Minibinder variants against bacterial dCTP deaminase

The target was a bacterial dCTP deaminase, an enzyme of pyrimidine nucleotide metabolism. The site lay across strands and loops, with a proline-containing patch, a pair of leucines and an exposed tryptophan, bordered by acidic residues.

Target sequence: MIQPDVWIERWGESGGVTPFAREQVNAASYDVRLGDHWICPTRDPEEQRAPRFKLFPREVVLATTLEYVRIPRQVACDLKLKSTFGRLWINHSLAGWCDPGFEGNITLELQNLGPEPFVLEAGRRIAQLIFMRMEAEPRIAYGEPGSSSHYQGQRGTTRARTL

Starting design, a helical minibinder of 77 residues: GKAEKLVKFMKRLLEAKAKQLGGEKYKELYDKALKKIEEVGEKNKKEGFSLRELYEKMANPLAQYAREYLAEFFFNH

Predicted complex (target, then binder):
Amino acid sequence: MIQPDVWIERWGESGGVTPFAREQVNAASYDVRLGDHWICPTRDPEEQRAPRFKLFPREVVLATTLEYVRIPRQVACDLKLKSTFGRLWINHSLAGWCDPGFEGNITLELQNLGPEPFVLEAGRRIAQLIFMRMEAEPRIAYGEPGSSSHYQGQRGTTRARTL
Amino acid sequence: GKAEKLVKFMKRLLEAKAKQLGGEKYKELYDKALKKIEEVGEKNKKEGFSLRELYEKMANPLAQYAREYLAEFFFNH
Repeated sequence: MIQPDVWIERWGESGGVTPFAREQVNAASYDVRLGDHWICPTRDPEEQRAPRFKLFPREVVLATTLEYVRIPRQVACDLKLKSTFGRLWINHSLAGWCDPGFEGNITLELQNLGPEPFVLEAGRRIAQLIFMRMEAEPRIAYGEPGSSSHYQGQRGTTRARTL
Repeated sequence: GKAEKLVKFMKRLLEAKAKQLGGEKYKELYDKALKKIEEVGEKNKKEGFSLRELYEKMANPLAQYAREYLAEFFFNH
């Protein structure tokens, strides 16, 4: 079940995201901003720190969210690029999925699929986080030893899923 | 050189993405991706790929790792 603004506010106020900004809470998502660290691996794999990064057509830049997130064990989180960037031909090619219990800044791989250079600005709202409550707390969470337990057998019990 | 730095960077990126997706929950998928990245790095020493080619060849197994993880999580439960 997708978590609403009241859950997201509580999550942010309890330290789930740093920094937390109430104005970045939406009805069913949380806006995250672009950090100021850039790696354009096809030009130079060295990290740059700058307030802006000019991304030329067909280039890829690796960046992170400004915010450090702490995903509770009760939810999984997915990152989706804001639609305004899709209309400007900016794509996020890596999975935005954050498993329950993840802590960190989220890595972004941004591609310019358009015909013109695009200036990425640190601090700009680039993406939104959507939180999906699990039916039960997962047995395996971020930072815990993996297990081939009976709960992973739920895959096995649905393995022969018919159409 | 730049190629060696890029290979090291791609390994760090794989590790960072694995932490985000679920740590080493699906270690076999992680090990498969890492092995493929390393194999591309070794092949580059013989073939001399451009940085773009080298990146693209290593980005494929990274993207596959993420996609296979999501398949295990969403579609096999």

All structures and binding effects described here were computed rather than measured. Each step was made on the best design so far, and replacements were carried forward only where stated.

The first step was L21N, in binder helix 1, where leucine rested against target Trp97. The variant was predicted to match the start in affinity. Asparagine only grazed target Trp97 and Asp99, and the pose shifted. Asp99 exchanged its salt bridge with binder Lys25 for a hydrogen bond to the backbone of binder Gly22, so gains and losses may have cancelled.

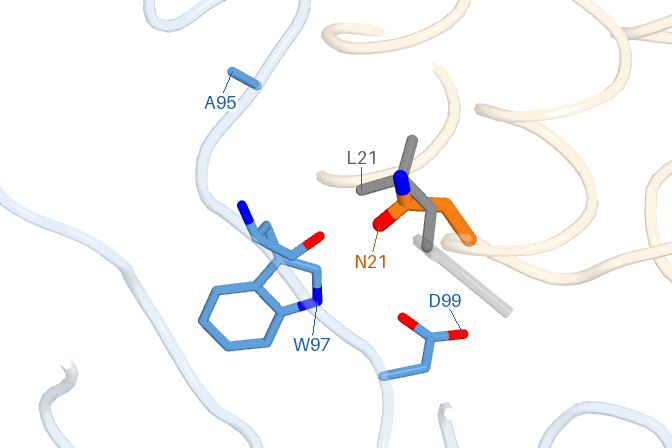
L21N, with the old side chain in gray, the new one in orange, and target Ala95, Trp97 and Asp99 in blue. Dashes in these pictures mark polar contacts in a single prediction; the text goes by what most predictions agree on, which may be fewer bonds.

F75S replaced a helix 3 phenylalanine that had no stable target contact. It was predicted to preserve affinity. Serine also stayed clear of the target, suggesting that the interface did not need this ring.

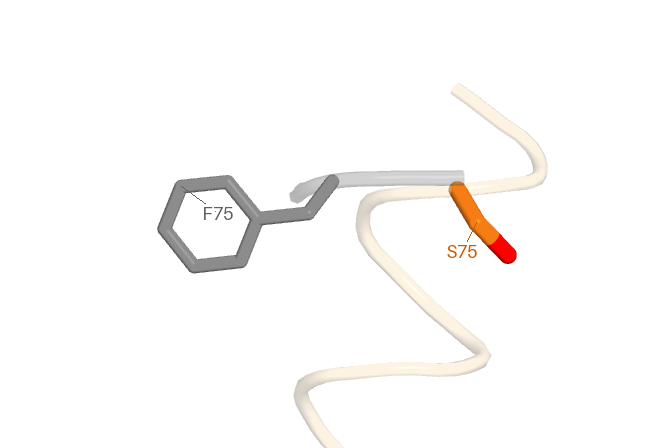
F75S, with no target residue close enough to draw.

Y55P replaced a helix 3 tyrosine that lay against target Pro41, Thr42 and Val60 and hydrogen-bonded to Glu109. Modelled binding was weaker than for the start, and the variant could not be placed reliably on the target. Proline lacks both the aromatic ring and the hydroxyl and also disrupts helices, so lost contacts or distortion could have been responsible.

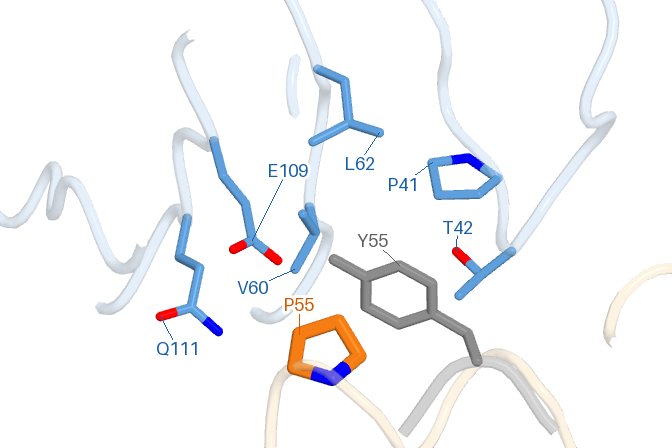
Y55P laid onto the earlier pose, beside target Pro41, Thr42, Val60 and Glu109.

F9L changed a helix 1 phenylalanine that touched target Ile39 and Leu62. The result was a large gain in predicted affinity, and this became the best design so far. Leucine kept both contacts and added target Pro45. In the shifted pose, binder Lys2 reached target Pro45 and formed a salt bridge with Asp44, while binder Lys19 met target Phe102. The smaller side chain probably let helix 1 settle more snugly.

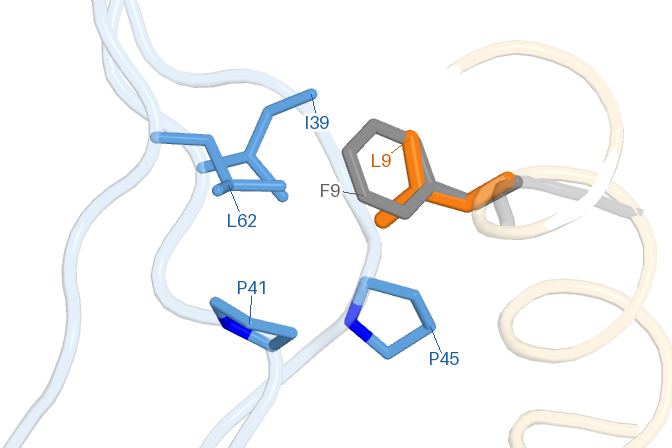
F9L with target Ile39, Pro41, Pro45 and Leu62.

L21I+L51M changed the leucine on target Trp97 and a helix 3 leucine that skimmed target Pro41, Thr42, Arg43 and Pro45. Compared with the F9L design, the pair was predicted to preserve affinity. Isoleucine stayed on Trp97 and methionine lay against Thr42 and Pro45, apparently without net benefit.

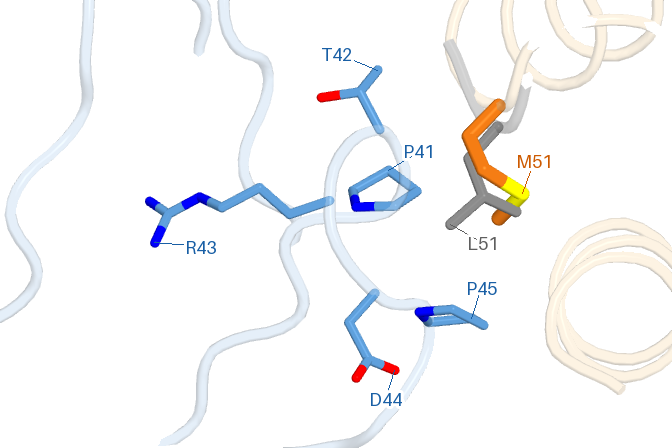
L51M with the target loop from Pro41 to Pro45.

K25I replaced a binder loop lysine that formed a salt bridge with target Asp99. Modelled binding was equivalent. Isoleucine found no lasting partner, but as the pose moved, binder Tyr69 hydrogen-bonded to Asp99 and binder Glu15 and Lys19 reached target Tyr151, perhaps compensating.

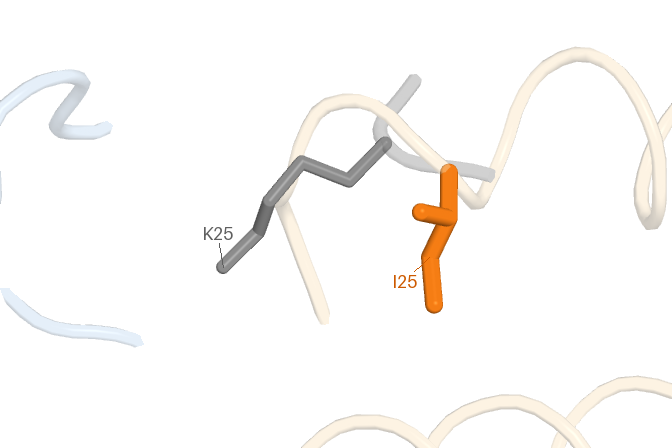
K25I, with the old binder laid onto the new pose and no target residue near enough to draw.

N76F changed an asparagine at the end of helix 3 that made no persistent target contact. Predicted affinity stayed level. Binder Leu13 picked up target Thr107, but the new ring found no stable contact, which probably explained its lack of effect.

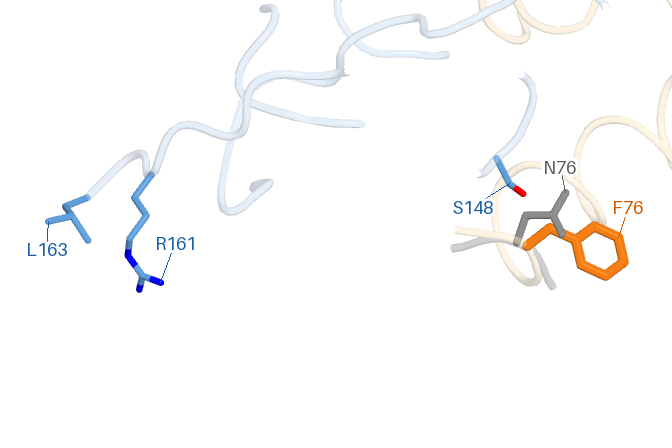
N76F with target Ser148, Arg161 and Leu163.

L6F replaced the helix 1 leucine seated on target Pro41 and Pro45. It was predicted to reduce affinity sharply. Phenylalanine touched both prolines, and binder Tyr69 gained a hydrogen bond to target Asp99, but binder Lys2 and Arg52 lost target Pro45 and Thr42, respectively. The ring was probably too bulky to let its neighbours sit against this loop.

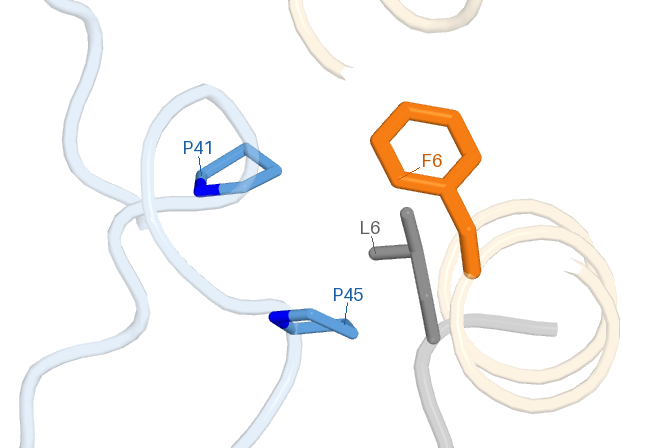
L6F with target Pro41 and Pro45.

L21D put an acid in place of the leucine on target Trp97. Against the best design so far, modelled binding was equivalent. The shifted pose brought the aspartate near target Asp99 and binder Arg52 near target Arg58, both like-charge pairs, and binder Lys19 and Gln20 lost contacts. New contacts from binder Ala66 to target Ser93 and binder Tyr69 to target Asp99 may have offset this.

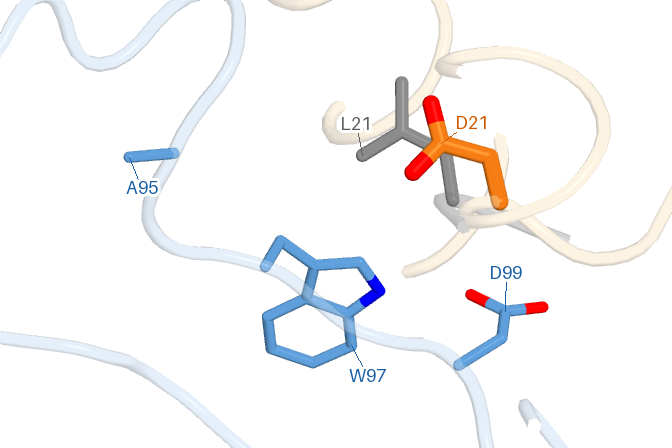
L21D with target Ala95, Trp97 and Asp99.

K19H changed a helix 1 lysine that leaned on target Phe102. Predicted affinity was about the same. Histidine kept that contact, touched target Thr158 and Arg161, and hydrogen-bonded to the target backbone at Glu103 and Arg159. The contacts did not explain the lack of gain.

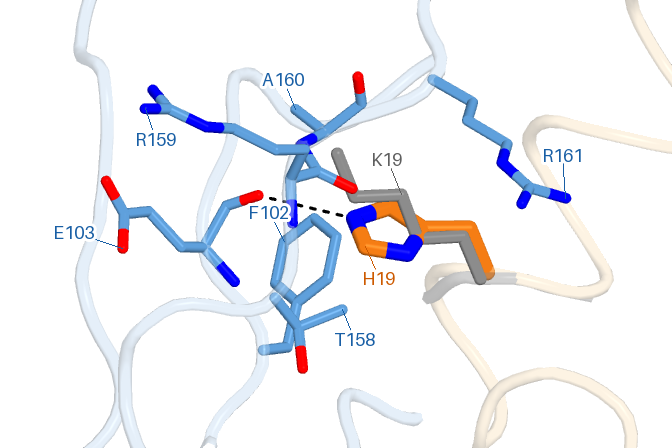
K19H with target Phe102, Glu103 and Thr158 to Arg161.

F75L returned to the helix 3 phenylalanine outside the interface. It was expected to preserve affinity. Leucine made no lasting target contact either, so side-chain shape seemed unimportant here.

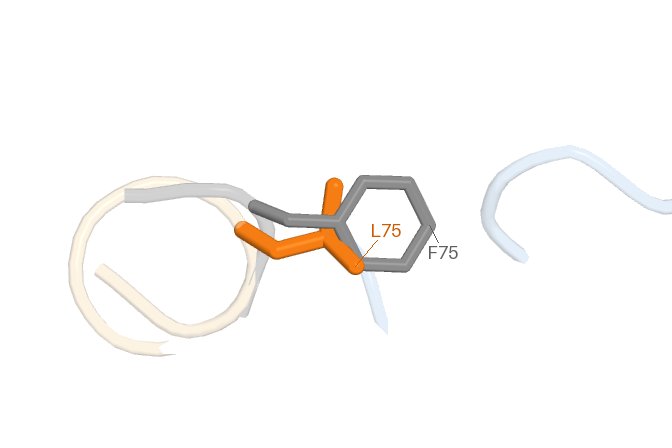
F75L, with the old binder laid onto the new pose and no target residue within drawing range.

A63R replaced a helix 3 alanine with no stable target contact. Modelled binding was stronger, and F9L+A63R became the best design so far. Arginine formed a salt bridge with target Glu109, its long side chain apparently spanning a gap that alanine could not. The pose also shifted, bringing binder Leu13 against target Thr107 and letting binder Lys17 hydrogen-bond to that threonine's backbone.

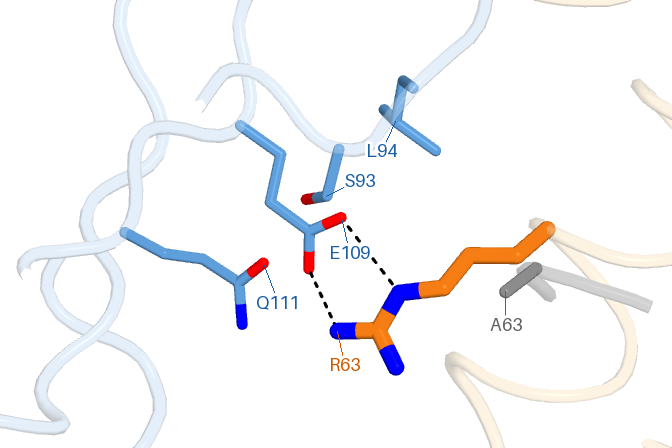
A63R with target Ser93, Leu94, Glu109 and Gln111.

R52A changed a helix 3 arginine that touched target Thr42. Predicted affinity matched that of F9L+A63R. Alanine still reached Thr42 in an adjusted pose, suggesting that neither length nor charge was essential.

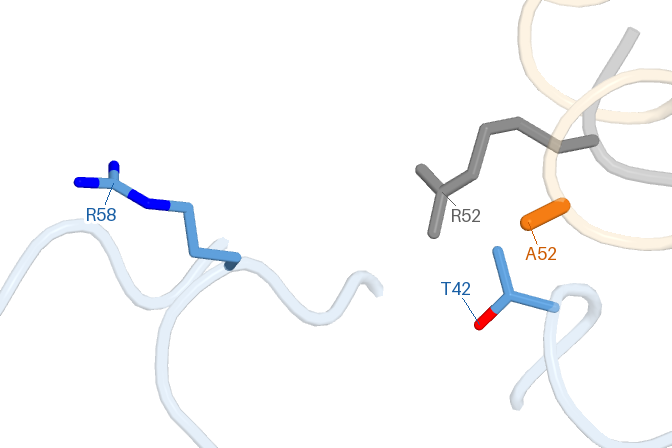
R52A with target Thr42 and Arg58.

F75K placed a charge where phenylalanine had no regular target partner. It was predicted to leave affinity about unchanged. Lysine had no partner either, consistent with a tolerant position outside the interface.

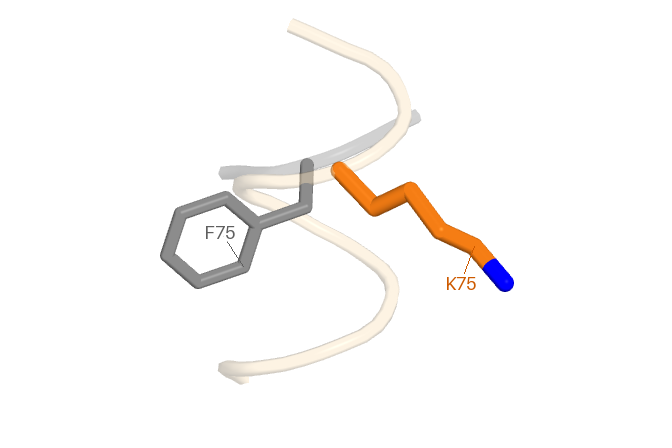
F75K, with no target residue close enough to show.

L6Y replaced the leucine on target Pro41 and Pro45. Against the best design so far, modelled binding was weaker. Tyrosine touched both prolines and hydrogen-bonded to the Pro41 backbone, but the pose moved. Although binder Leu9 gained contact with target Pro45, binder Lys2 lost it, and binder Tyr55 left target Thr42. As with phenylalanine, aromatic bulk seemed to displace neighbouring contacts.

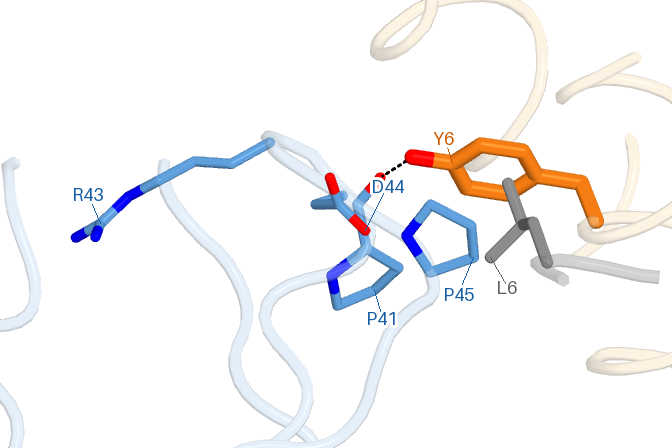
L6Y with target Pro41, Arg43, Asp44 and Pro45.

A66V changed a helix 3 alanine that brushed target Ala95. Predicted affinity held steady. Valine made fuller contact with Ala95, and binder Lys17 met target Thr107 in a shifted pose, but the added packing was presumably too small to matter.

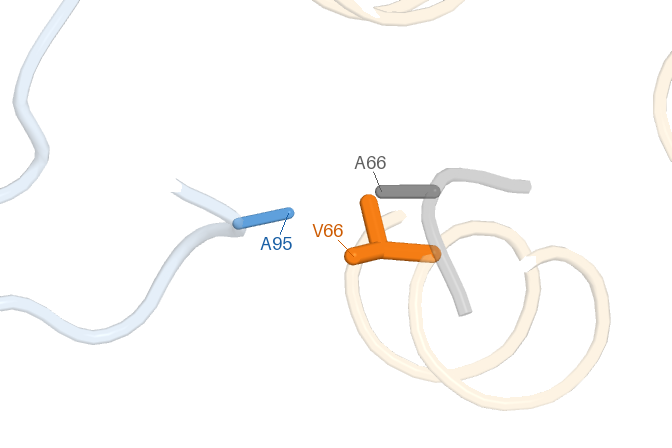
A66V with target Ala95.

Y26F removed the hydroxyl from a binder loop tyrosine with no sustained target contact. It was predicted to preserve affinity. Phenylalanine likewise stayed off the target, so the hydroxyl appeared dispensable.

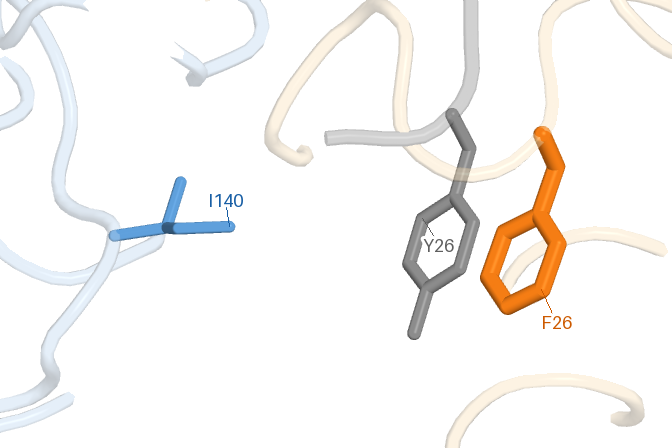
Y26F with target Ile140.

L62I+F75K changed two residues in binder helix 3, a leucine resting on target Leu94 and the phenylalanine outside the interface. Modelled binding was stronger, and both replacements were carried forward. Isoleucine only grazed Leu94, and lysine made no stable contact. Elsewhere, binder Leu9 gained contact with target Pro45 and binder Tyr69 hydrogen-bonded to target Asp99. Because F75K alone had been neutral on the same design, the gain probably came from L62I or from the combination. The contacts left the reason unclear, since each new one had also appeared in a variant predicted to bind more weakly.

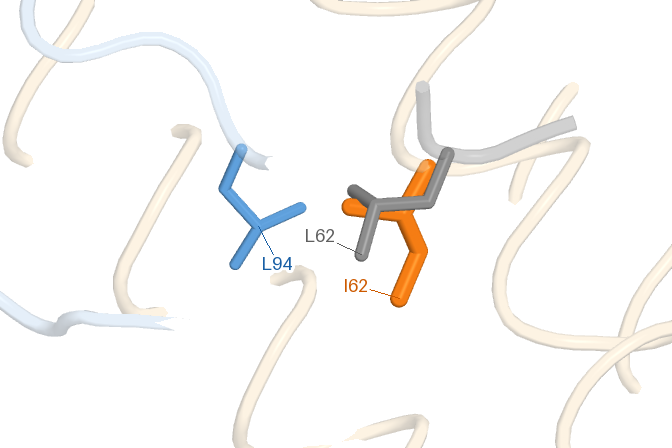
L62I with target Leu94.

E56Q neutralised a helix 3 glutamate that lightly touched target Val60. Predicted affinity was on a par with the best design so far. Glutamine made no lasting contact, and binder Lys17 lost its hydrogen bond to the backbone of target Thr107, suggesting that neither interaction was critical.

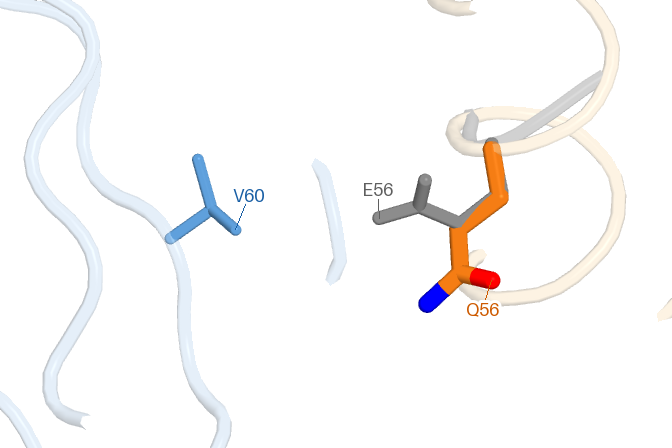
E56Q with target Val60.

The best design overall was F9L+L62I+A63R+F75K. It was predicted to bind far more strongly than the start, and its interface was modelled with confidence.

Final sequence: GKAEKLVKLMKRLLEAKAKQLGGEKYKELYDKALKKIEEVGEKNKKEGFSLRELYEKMANPIRQYAREYLAEFFKNH

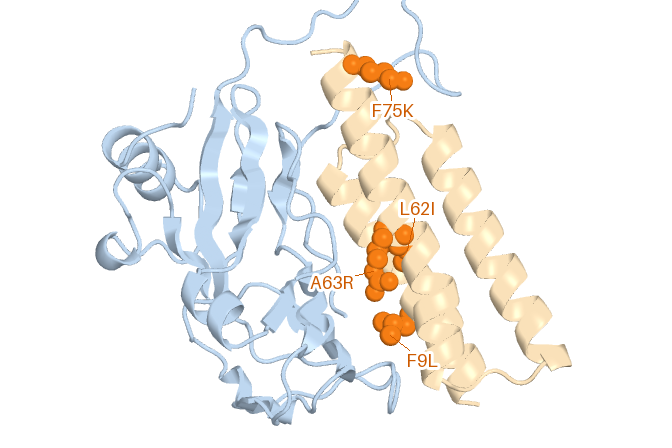
The final complex, with the target in pale blue, the binder in pale orange and the side chains that differ from the start as orange spheres.

On this target, the predictions favoured medium-sized aliphatic side chains on binder helix 1, with leucines at positions 6 and 9 covering target Ile39, Pro41, Pro45 and Leu62. On helix 3 they favoured tyrosine at 55 and arginine at 63, both engaging target Glu109, and isoleucine at 62, which was tested only alongside Lys75. The final model also placed binder Leu13 on target Leu62 and Leu94, binder Lys17 and Gln20 in hydrogen bonds with the target backbone, and binder Leu70, Phe73 and Phe74 around target Trp97, although none of these was varied.

Binder positions 19, 21, 25, 26, 51, 52, 56, 66, 75 and 76 tolerated the replacements tried, and extra contacts alone did not reliably raise predicted affinity. The predictions argued against aromatic side chains at binder position 6, phenylalanine at 9 and proline at 55.